The starting design was a 79-residue minibinder directed at bacterial coenzyme PQQ synthesis protein D (PqqD).

Target sequence: MSKLNSLAISENGFIFKPSTGESFTTNEIGLLIISFLKQGKTADEIINEITKEFDVDAISAGRDLYEYLDFLKREKMLD

Starting binder sequence: NANRAQKNKPRHKRVEVEDFKDQPEKKEEIARLLRKVKKLYREIAKLPLDSEEAKRKYAEIDRLFFEIGPVVDEALAEQ

All structures and effects on binding described here were computed, and none was tested at the bench.

The binder had three helices and a short strand, which paired with a target strand through backbone hydrogen bonds from binder Lys13 and Val15 to target Thr25 and Ser23. Between them, binder Arg14 formed salt bridges with target Glu22 and Glu75. Binder Pro10 and His12 lay against the target's helices, the former at Ile29, Ile33, Asp64 and Tyr68 and the latter at Tyr68 and Phe71. The binder's second and third helices covered the target's sheet around Phe14 and Phe16.

Each mutant was made from, and compared with, the best design up to that point, termed the parent sequence. All mutations were in the binder.

## Mutant 1: R4K/P10E

R4K/P10E scored below the starting design and was not retained. Binder Arg4 had only grazed target Asp55, whereas Pro10, in the loop before the strand, had occupied a largely hydrophobic patch. The mutant could not be placed reliably on the target. A glutamate may have been unwelcome on that patch, next to target Asp64, but the two mutations were not separated.

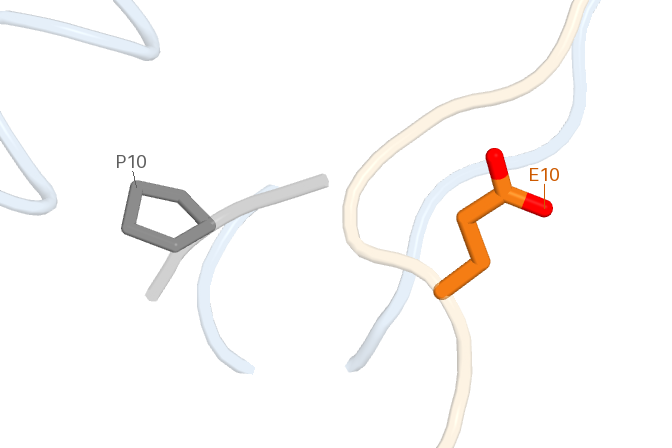
P10E, with the old binder overlaid on the new pose, the old side chain gray and the new one orange; target residues, blue in close-ups, are too distant to be drawn here. These views use one predicted model apiece and draw its polar contacts as dashes; the text follows the consensus of the predictions, so the two can differ.

## Mutant 2: R11D/F65S

R11D/F65S left predicted affinity essentially unchanged, and the parent sequence stood. Like arginine, binder Asp11 bonded to target Thr26 and Asn27 through its backbone, which may explain the tolerance of a reversed charge. In the third helix, Ser65 gave up most of the phenylalanine's contact with target Ala8, Ile9, Phe14 and Phe16. New contacts from binder Lys9, Phe66 and Pro70 may have compensated.

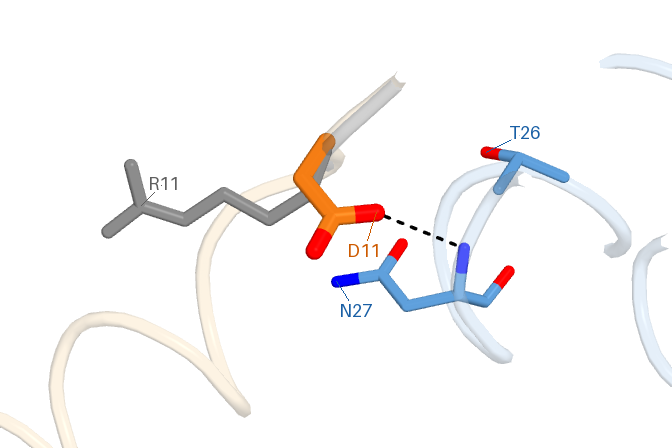
R11D beside target Thr26 and Asn27.

## Mutant 3: K7D/R11K

K7D/R11K scored about level with the parent sequence and was not adopted. Binder loop position 7 stayed at the fringe of the interface, and Lys11 reproduced the arginine's backbone bonds to target Thr26 and Asn27. The neutral result was consistent with these preserved contacts.

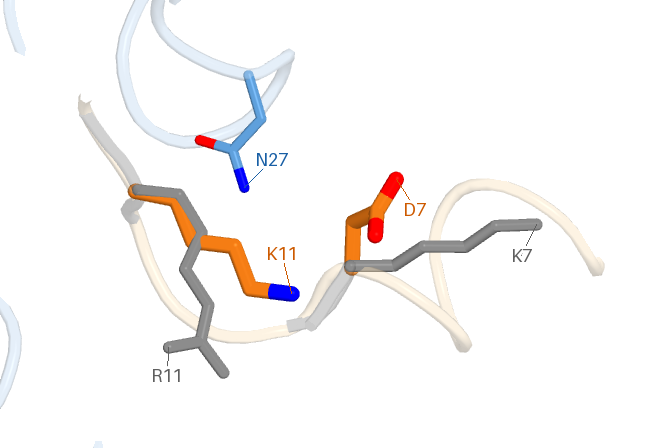
R11K and K7D with target Asn27.

## Mutant 4: R11M

The predicted effect of R11M was positive, and this mutant became the parent sequence. Arginine had rested against target Asn27, while methionine also reached target Asp64, Glu67 and Tyr68. A flexible, uncharged side chain probably suited the surface around the tyrosine ring better. The binder also shifted: its Asn8 left target Asp55, and its Lys9 moved from target Asp64 toward Thr26 and Asn27.

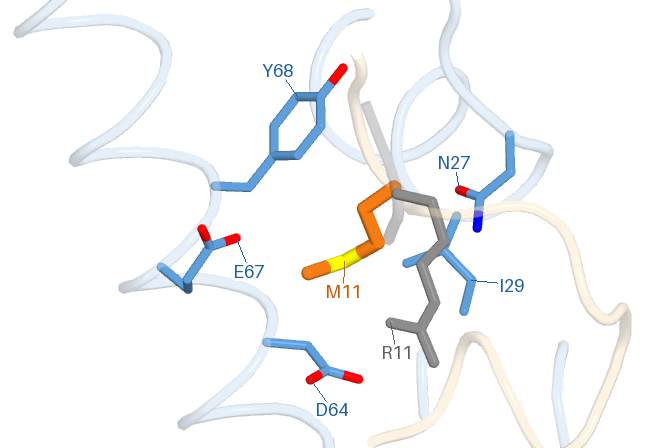
R11M among target Asn27, Ile29, Asp64, Glu67 and Tyr68.

## Mutant 5: R14L/V15H

R14L/V15H was far inferior by the score and was discarded. No dependable binding arrangement emerged. Leucine could not replace the salt bridges from binder Arg14 to target Glu22 and Glu75, and histidine put a larger, polar ring where Val15 had fitted against target Ser23 and Phe24. Either change could have disrupted the strand pairing.

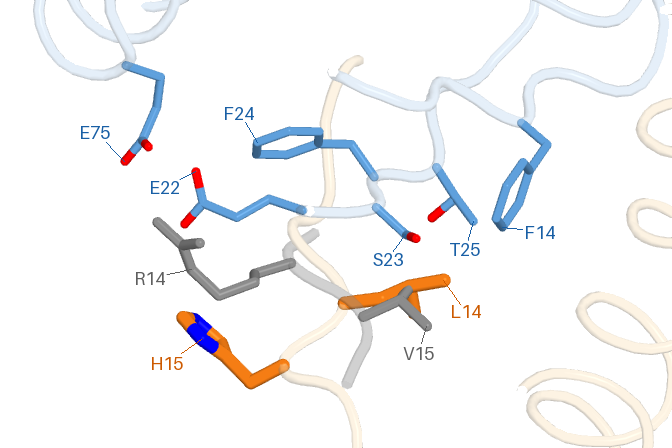
R14L and V15H with target Phe14, Glu22, Ser23, Phe24, Thr25 and Glu75.

## Mutant 6: A5Y/I68L

Predicted affinity was lower for A5Y/I68L, so neither mutation was kept. In the first helix, Ala5 had lacked a stable partner, whereas tyrosine met target Ile29, Ile50, Phe54 and Val56 and hydrogen-bonded to Asp64. Binder Leu68 retained the isoleucine's contact with target Phe14. However, binder Lys9 lost its bonds to target Thr26 and Asn27, a cost that may have outweighed the added surface.

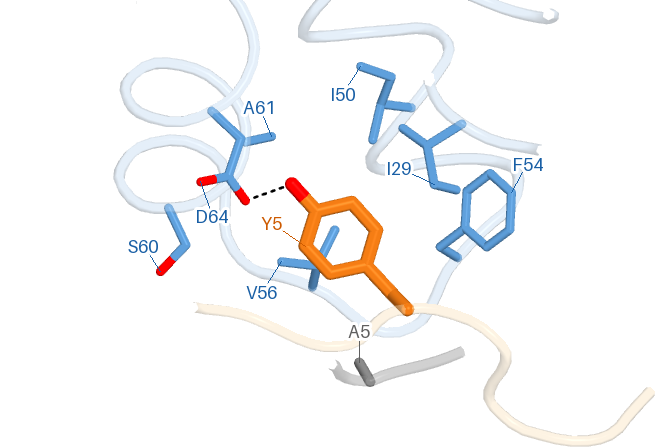
A5Y with nearby target residues, including Ile29, Ile50, Phe54, Val56 and Asp64.

## Mutant 7: M11D

M11D scored below the parent sequence, and methionine stayed. Aspartate formed hydrogen bonds with target Thr26 and Asn27 but lost the contacts with Asp64, Glu67 and Tyr68, and binder Asn8 and Lys9 returned to their earlier partners. A short, negative side chain was presumably a poor match for a target helix bearing acidic residues and an aromatic ring.

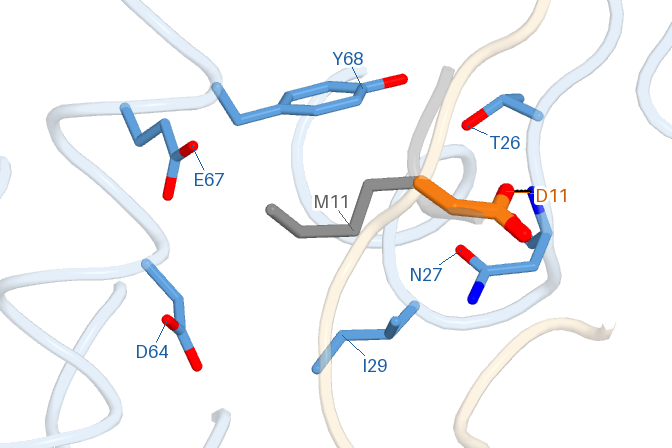
M11D with target Thr26, Asn27, Ile29, Asp64, Glu67 and Tyr68.

## Mutant 8: A2L/K13G

A2L/K13G had a negative predicted effect and was dropped. Leu2 gave the binder's first helix new contacts with target Ile29, Ile50, Val56 and Asp64, while binder Met11 withdrew from target Asp64 and Glu67. Gly13 kept the backbone pairing with target Thr25, although glycine generally destabilizes strands. Competition with Met11 and a looser strand were both plausible causes.

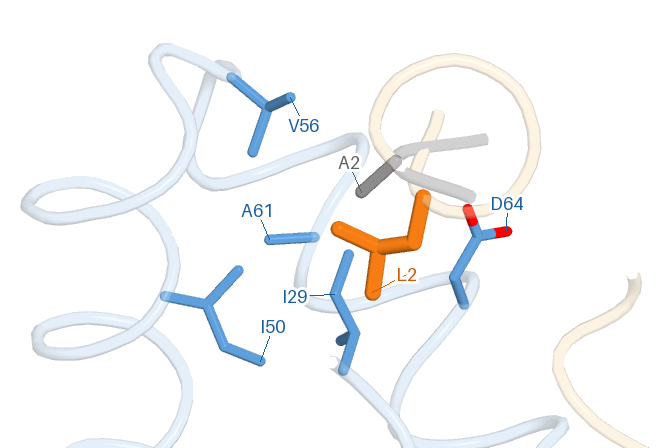
A2L with target Ile29, Ile50, Val56, Ala61 and Asp64.

## Mutant 9: H12Q

With H12Q, predicted affinity was much lower, and the mutation was rejected. Glutamine at this strand position still touched target Tyr68 and Phe71 but lacked the hydrogen bond that histidine made to target Glu67 in the parent sequence. Binder Lys9 also lost its hold on target Thr26. A polar amide left without a partner between aromatic rings may account for the penalty.

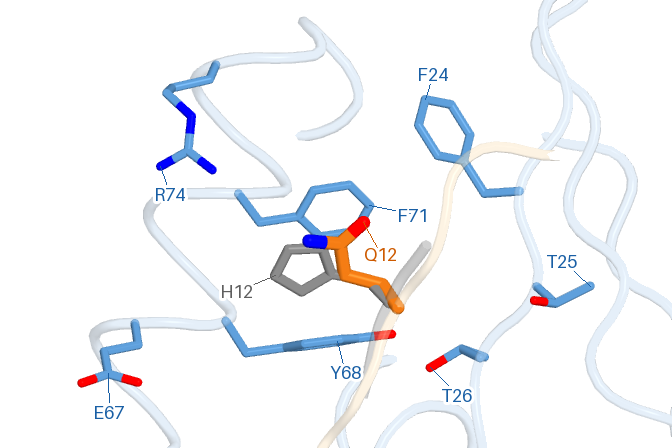
H12Q with surrounding target residues, including Glu67, Tyr68 and Phe71.

## Mutant 10: V15S/I68Y

V15S/I68Y scored far below the parent sequence and was set aside. The model gave no trustworthy placement, so the new contacts were unknown. Serine removed nonpolar bulk from the end of the binder strand near target Phe24, and tyrosine may have crowded target Phe14 where Ile68 had fitted. Val15 had also been replaced in mutant 5, which suggested, without isolating it, a role in anchoring the binder.

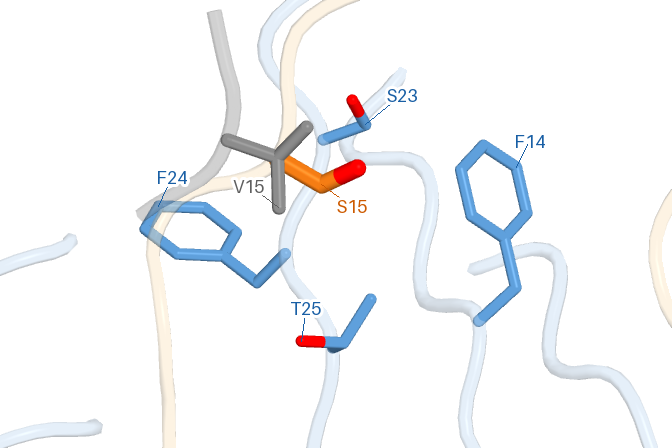
V15S with target Phe14, Ser23, Phe24 and Thr25.

## Mutant 11: M11W

The predicted effect of M11W was strongly negative, leaving methionine in place. Tryptophan kept contact with target Asn27, Asp64 and Tyr68 and exchanged Glu67 for Ile29 and Ile33. Elsewhere, binder Lys9 no longer lay against target Thr26, and binder Phe66 lost a backbone bond to target Asn12. These changes did not readily explain so large a drop, although the rigid indole may have fitted poorly.

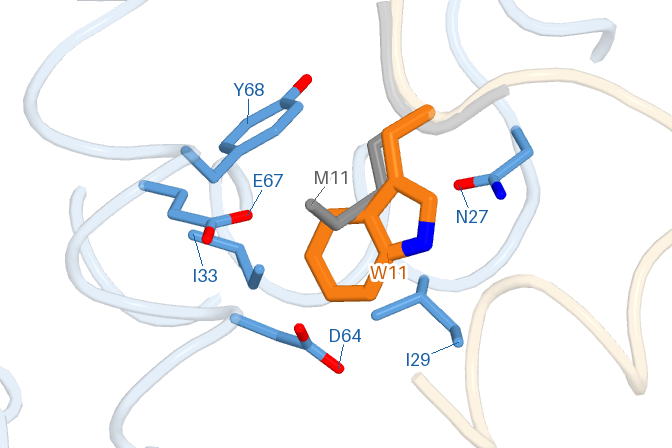
M11W among target Asn27, Ile29, Ile33, Asp64, Glu67 and Tyr68.

## Mutant 12: A5M/Q6W

A5M/Q6W was inferior by the score and was not carried forward. Both first-helix positions had been peripheral in the parent sequence. Met5 only brushed target Phe54, but Trp6 settled against target Ile29, Ile50, Phe54, Val56 and Asp64. As in mutant 6, binder Lys9 lost its bonds to target Thr26 and Asn27, suggesting that the helix reached this patch at the loop's expense.

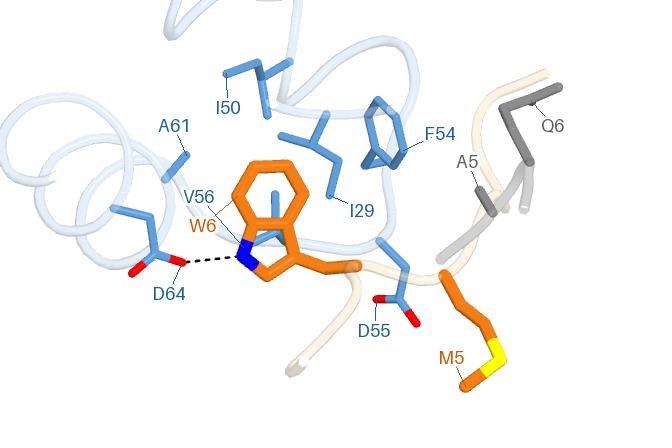
Q6W and A5M near target Ile29, Ile50, Phe54, Val56 and Asp64, with the old binder overlaid on the new pose.

## Mutant 13: G69A

G69A lowered predicted affinity, and glycine was retained. This third-helix position had lightly touched target Asn12 and Phe14, whereas alanine skimmed Ser10. Binder Leu76 gained contact with target Thr25, but binder Lys38 left target Phe16 and binder Phe66 lost its bond to target Asn12. The added methyl group may have altered how the helices sat on the sheet.

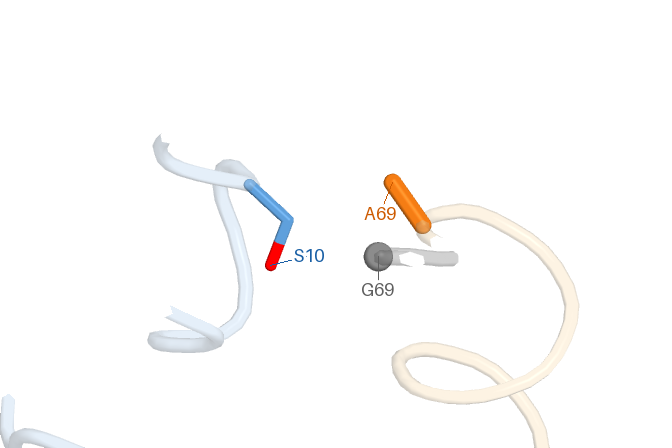
G69A beside target Ser10, with the old binder overlaid on the new pose.

## Mutant 14: H12L/F65A

H12L/F65A was far superior by the score, and both mutations joined R11M in the parent sequence. Leu12 gave up the hydrogen bond to target Glu67 but extended the contact with Tyr68 and Phe71 to Leu72, plausibly a better match for this hydrophobic cluster. Ala65 shed the phenylalanine's close contacts with target Ala8, Phe14 and Phe16, while binder Lys9 and Met11 gained hydrogen bonds to target Thr25 and Asn27, respectively. Removing the ring may have let the binder settle differently, and the gain could not be assigned to either mutation alone.

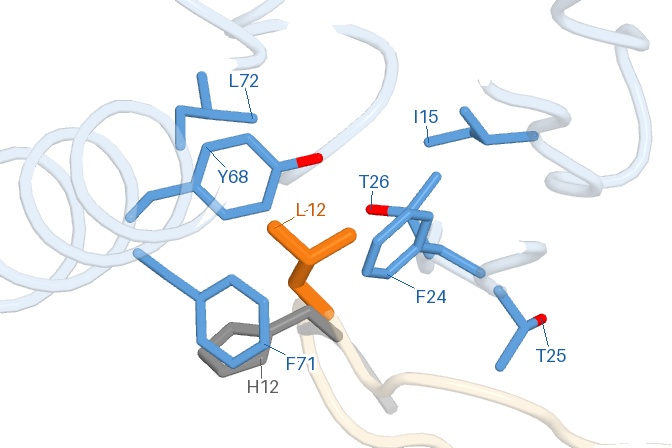
H12L with surrounding target residues, including Phe24, Tyr68, Phe71 and Leu72.

## Mutant 15: P10K/M11L

P10K/M11L scored far below the new parent sequence and was discarded. Lys10 made a backbone bond to target Asn27, which proline had only grazed. Leu11 kept the methionine's backbone bonds and its contacts with target Asp64 and Tyr68, but leaned on Ile29 instead of Asn27. The contacts offered no clear explanation; lost proline rigidity and leucine's branched shape were both possibilities.

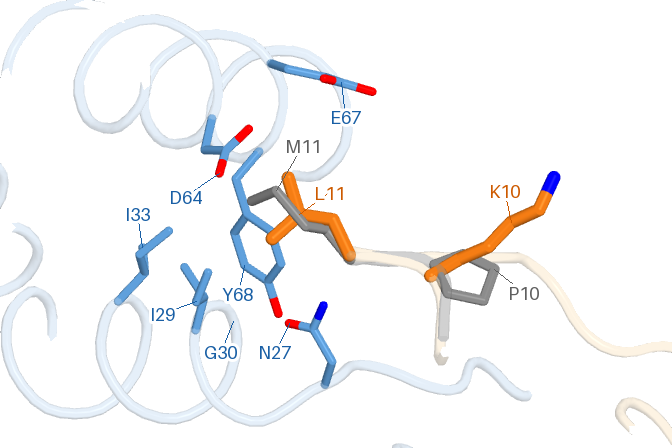
M11L and P10K near target Asn27, Ile29, Asp64 and Tyr68.

## Mutant 16: Y41V

Predicted affinity was far lower with Y41V, so tyrosine remained. Valine, in the second helix, still contacted target Phe16 and Pro18, but binder Leu34 lost contact with that phenylalanine. The smaller side chain probably covered less of the patch, and its weaker helix propensity may have added to the cost.

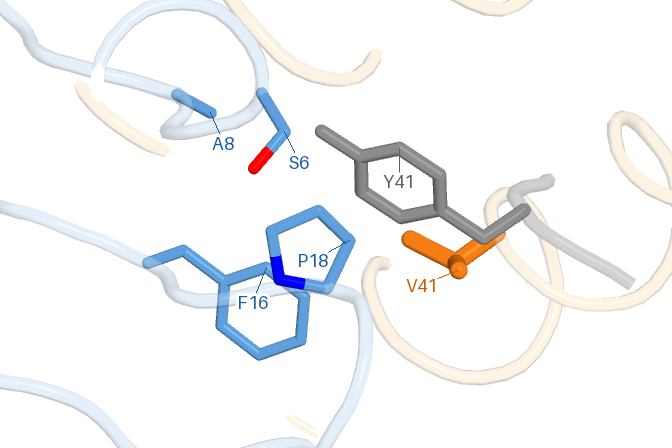
Y41V with target Ser6, Ala8, Phe16 and Pro18.

## Mutant 17: F66H

F66H had a negative predicted effect and was not kept. Histidine in the third helix maintained contact with target Glu11 and added Ser10, but the backbone bond to Asn12 disappeared. That loss may have mattered more than a new contact between binder Pro70 and target Asn12.

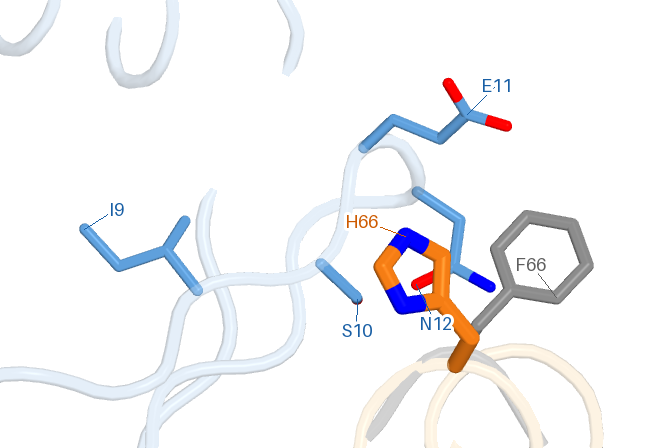
F66H with target Ile9, Ser10, Glu11 and Asn12.

## Mutant 18: K13Q/P70N

K13Q/P70N scored above the parent sequence, and both mutations were retained. Gln13 preserved the backbone pairing with target Thr25 and added a side-chain hydrogen bond to it. Asn70 bonded to target Asn12, which proline had scarcely reached, although binder Val72 lost contact with target Phe14. Either new bond, or the removal of a proline from the third helix, could have contributed.

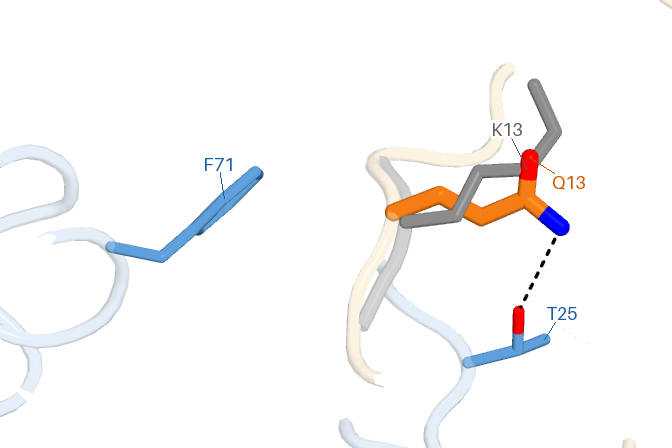
K13Q with target Thr25 and Phe71.

## The resulting design and the target's preferences

The best design overall was mutant 18, which carried R11M/H12L/K13Q/F65A/P70N. It scored far above the starting design, and its interface was modeled with confidence.

Final binder sequence: NANRAQKNKPMLQRVEVEDFKDQPEKKEEIARLLRKVKKLYREIAKLPLDSEEAKRKYAEIDRLAFEIGNVVDEALAEQ

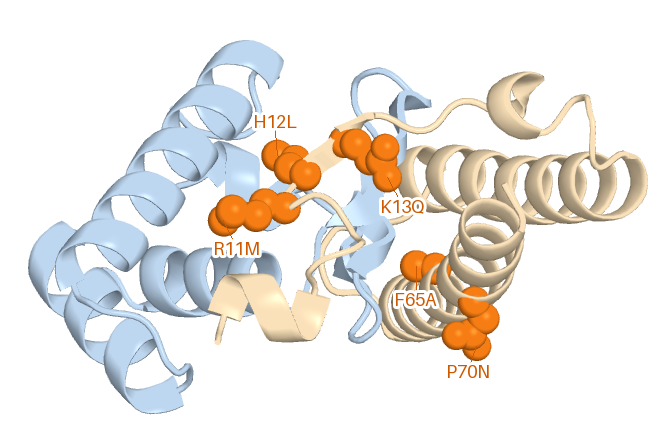
The whole final complex, with the target pale blue, the binder pale orange and side chains that differ from the start shown as orange spheres.

The predictions favored a binder whose backbone paired with target Ser23 through Asn27, with hydrophobic contacts on either side. Facing the target's helices around Tyr68, Phe71 and Leu72, the preferred binder residues were a flexible, nonpolar methionine at position 11 and an aliphatic leucine at 12, the latter tested only with F65A. Along the pairing, the best design used a hydrogen-bonding glutamine at 13, arginine at 14 for target Glu22 and Glu75, and a compact valine at 15. Binder Lys9 secured the preceding loop to target Thr26 and Asn27.

Over target Phe14, Phe16 and Pro18, the predictions favored keeping the binder's aromatic Tyr41, accompanied by Leu34, Val37, Lys38 and Ile68. Near target Asn12, they favored binder Phe66 and Gly69, with a polar Asn70 in the best combination; position 65 did not need a large side chain.

The predictions argued against charge or a bulky ring at binder position 11, glutamine at 12, valine at 41, histidine at 66 and even an added methyl group at 69. Every double mutant that replaced Pro10, Arg14 or Val15 was also inferior by the score. Mutants with large hydrophobic residues on the first helix gained contacts but disturbed those of Lys9 or Met11, and all had lower predicted affinity.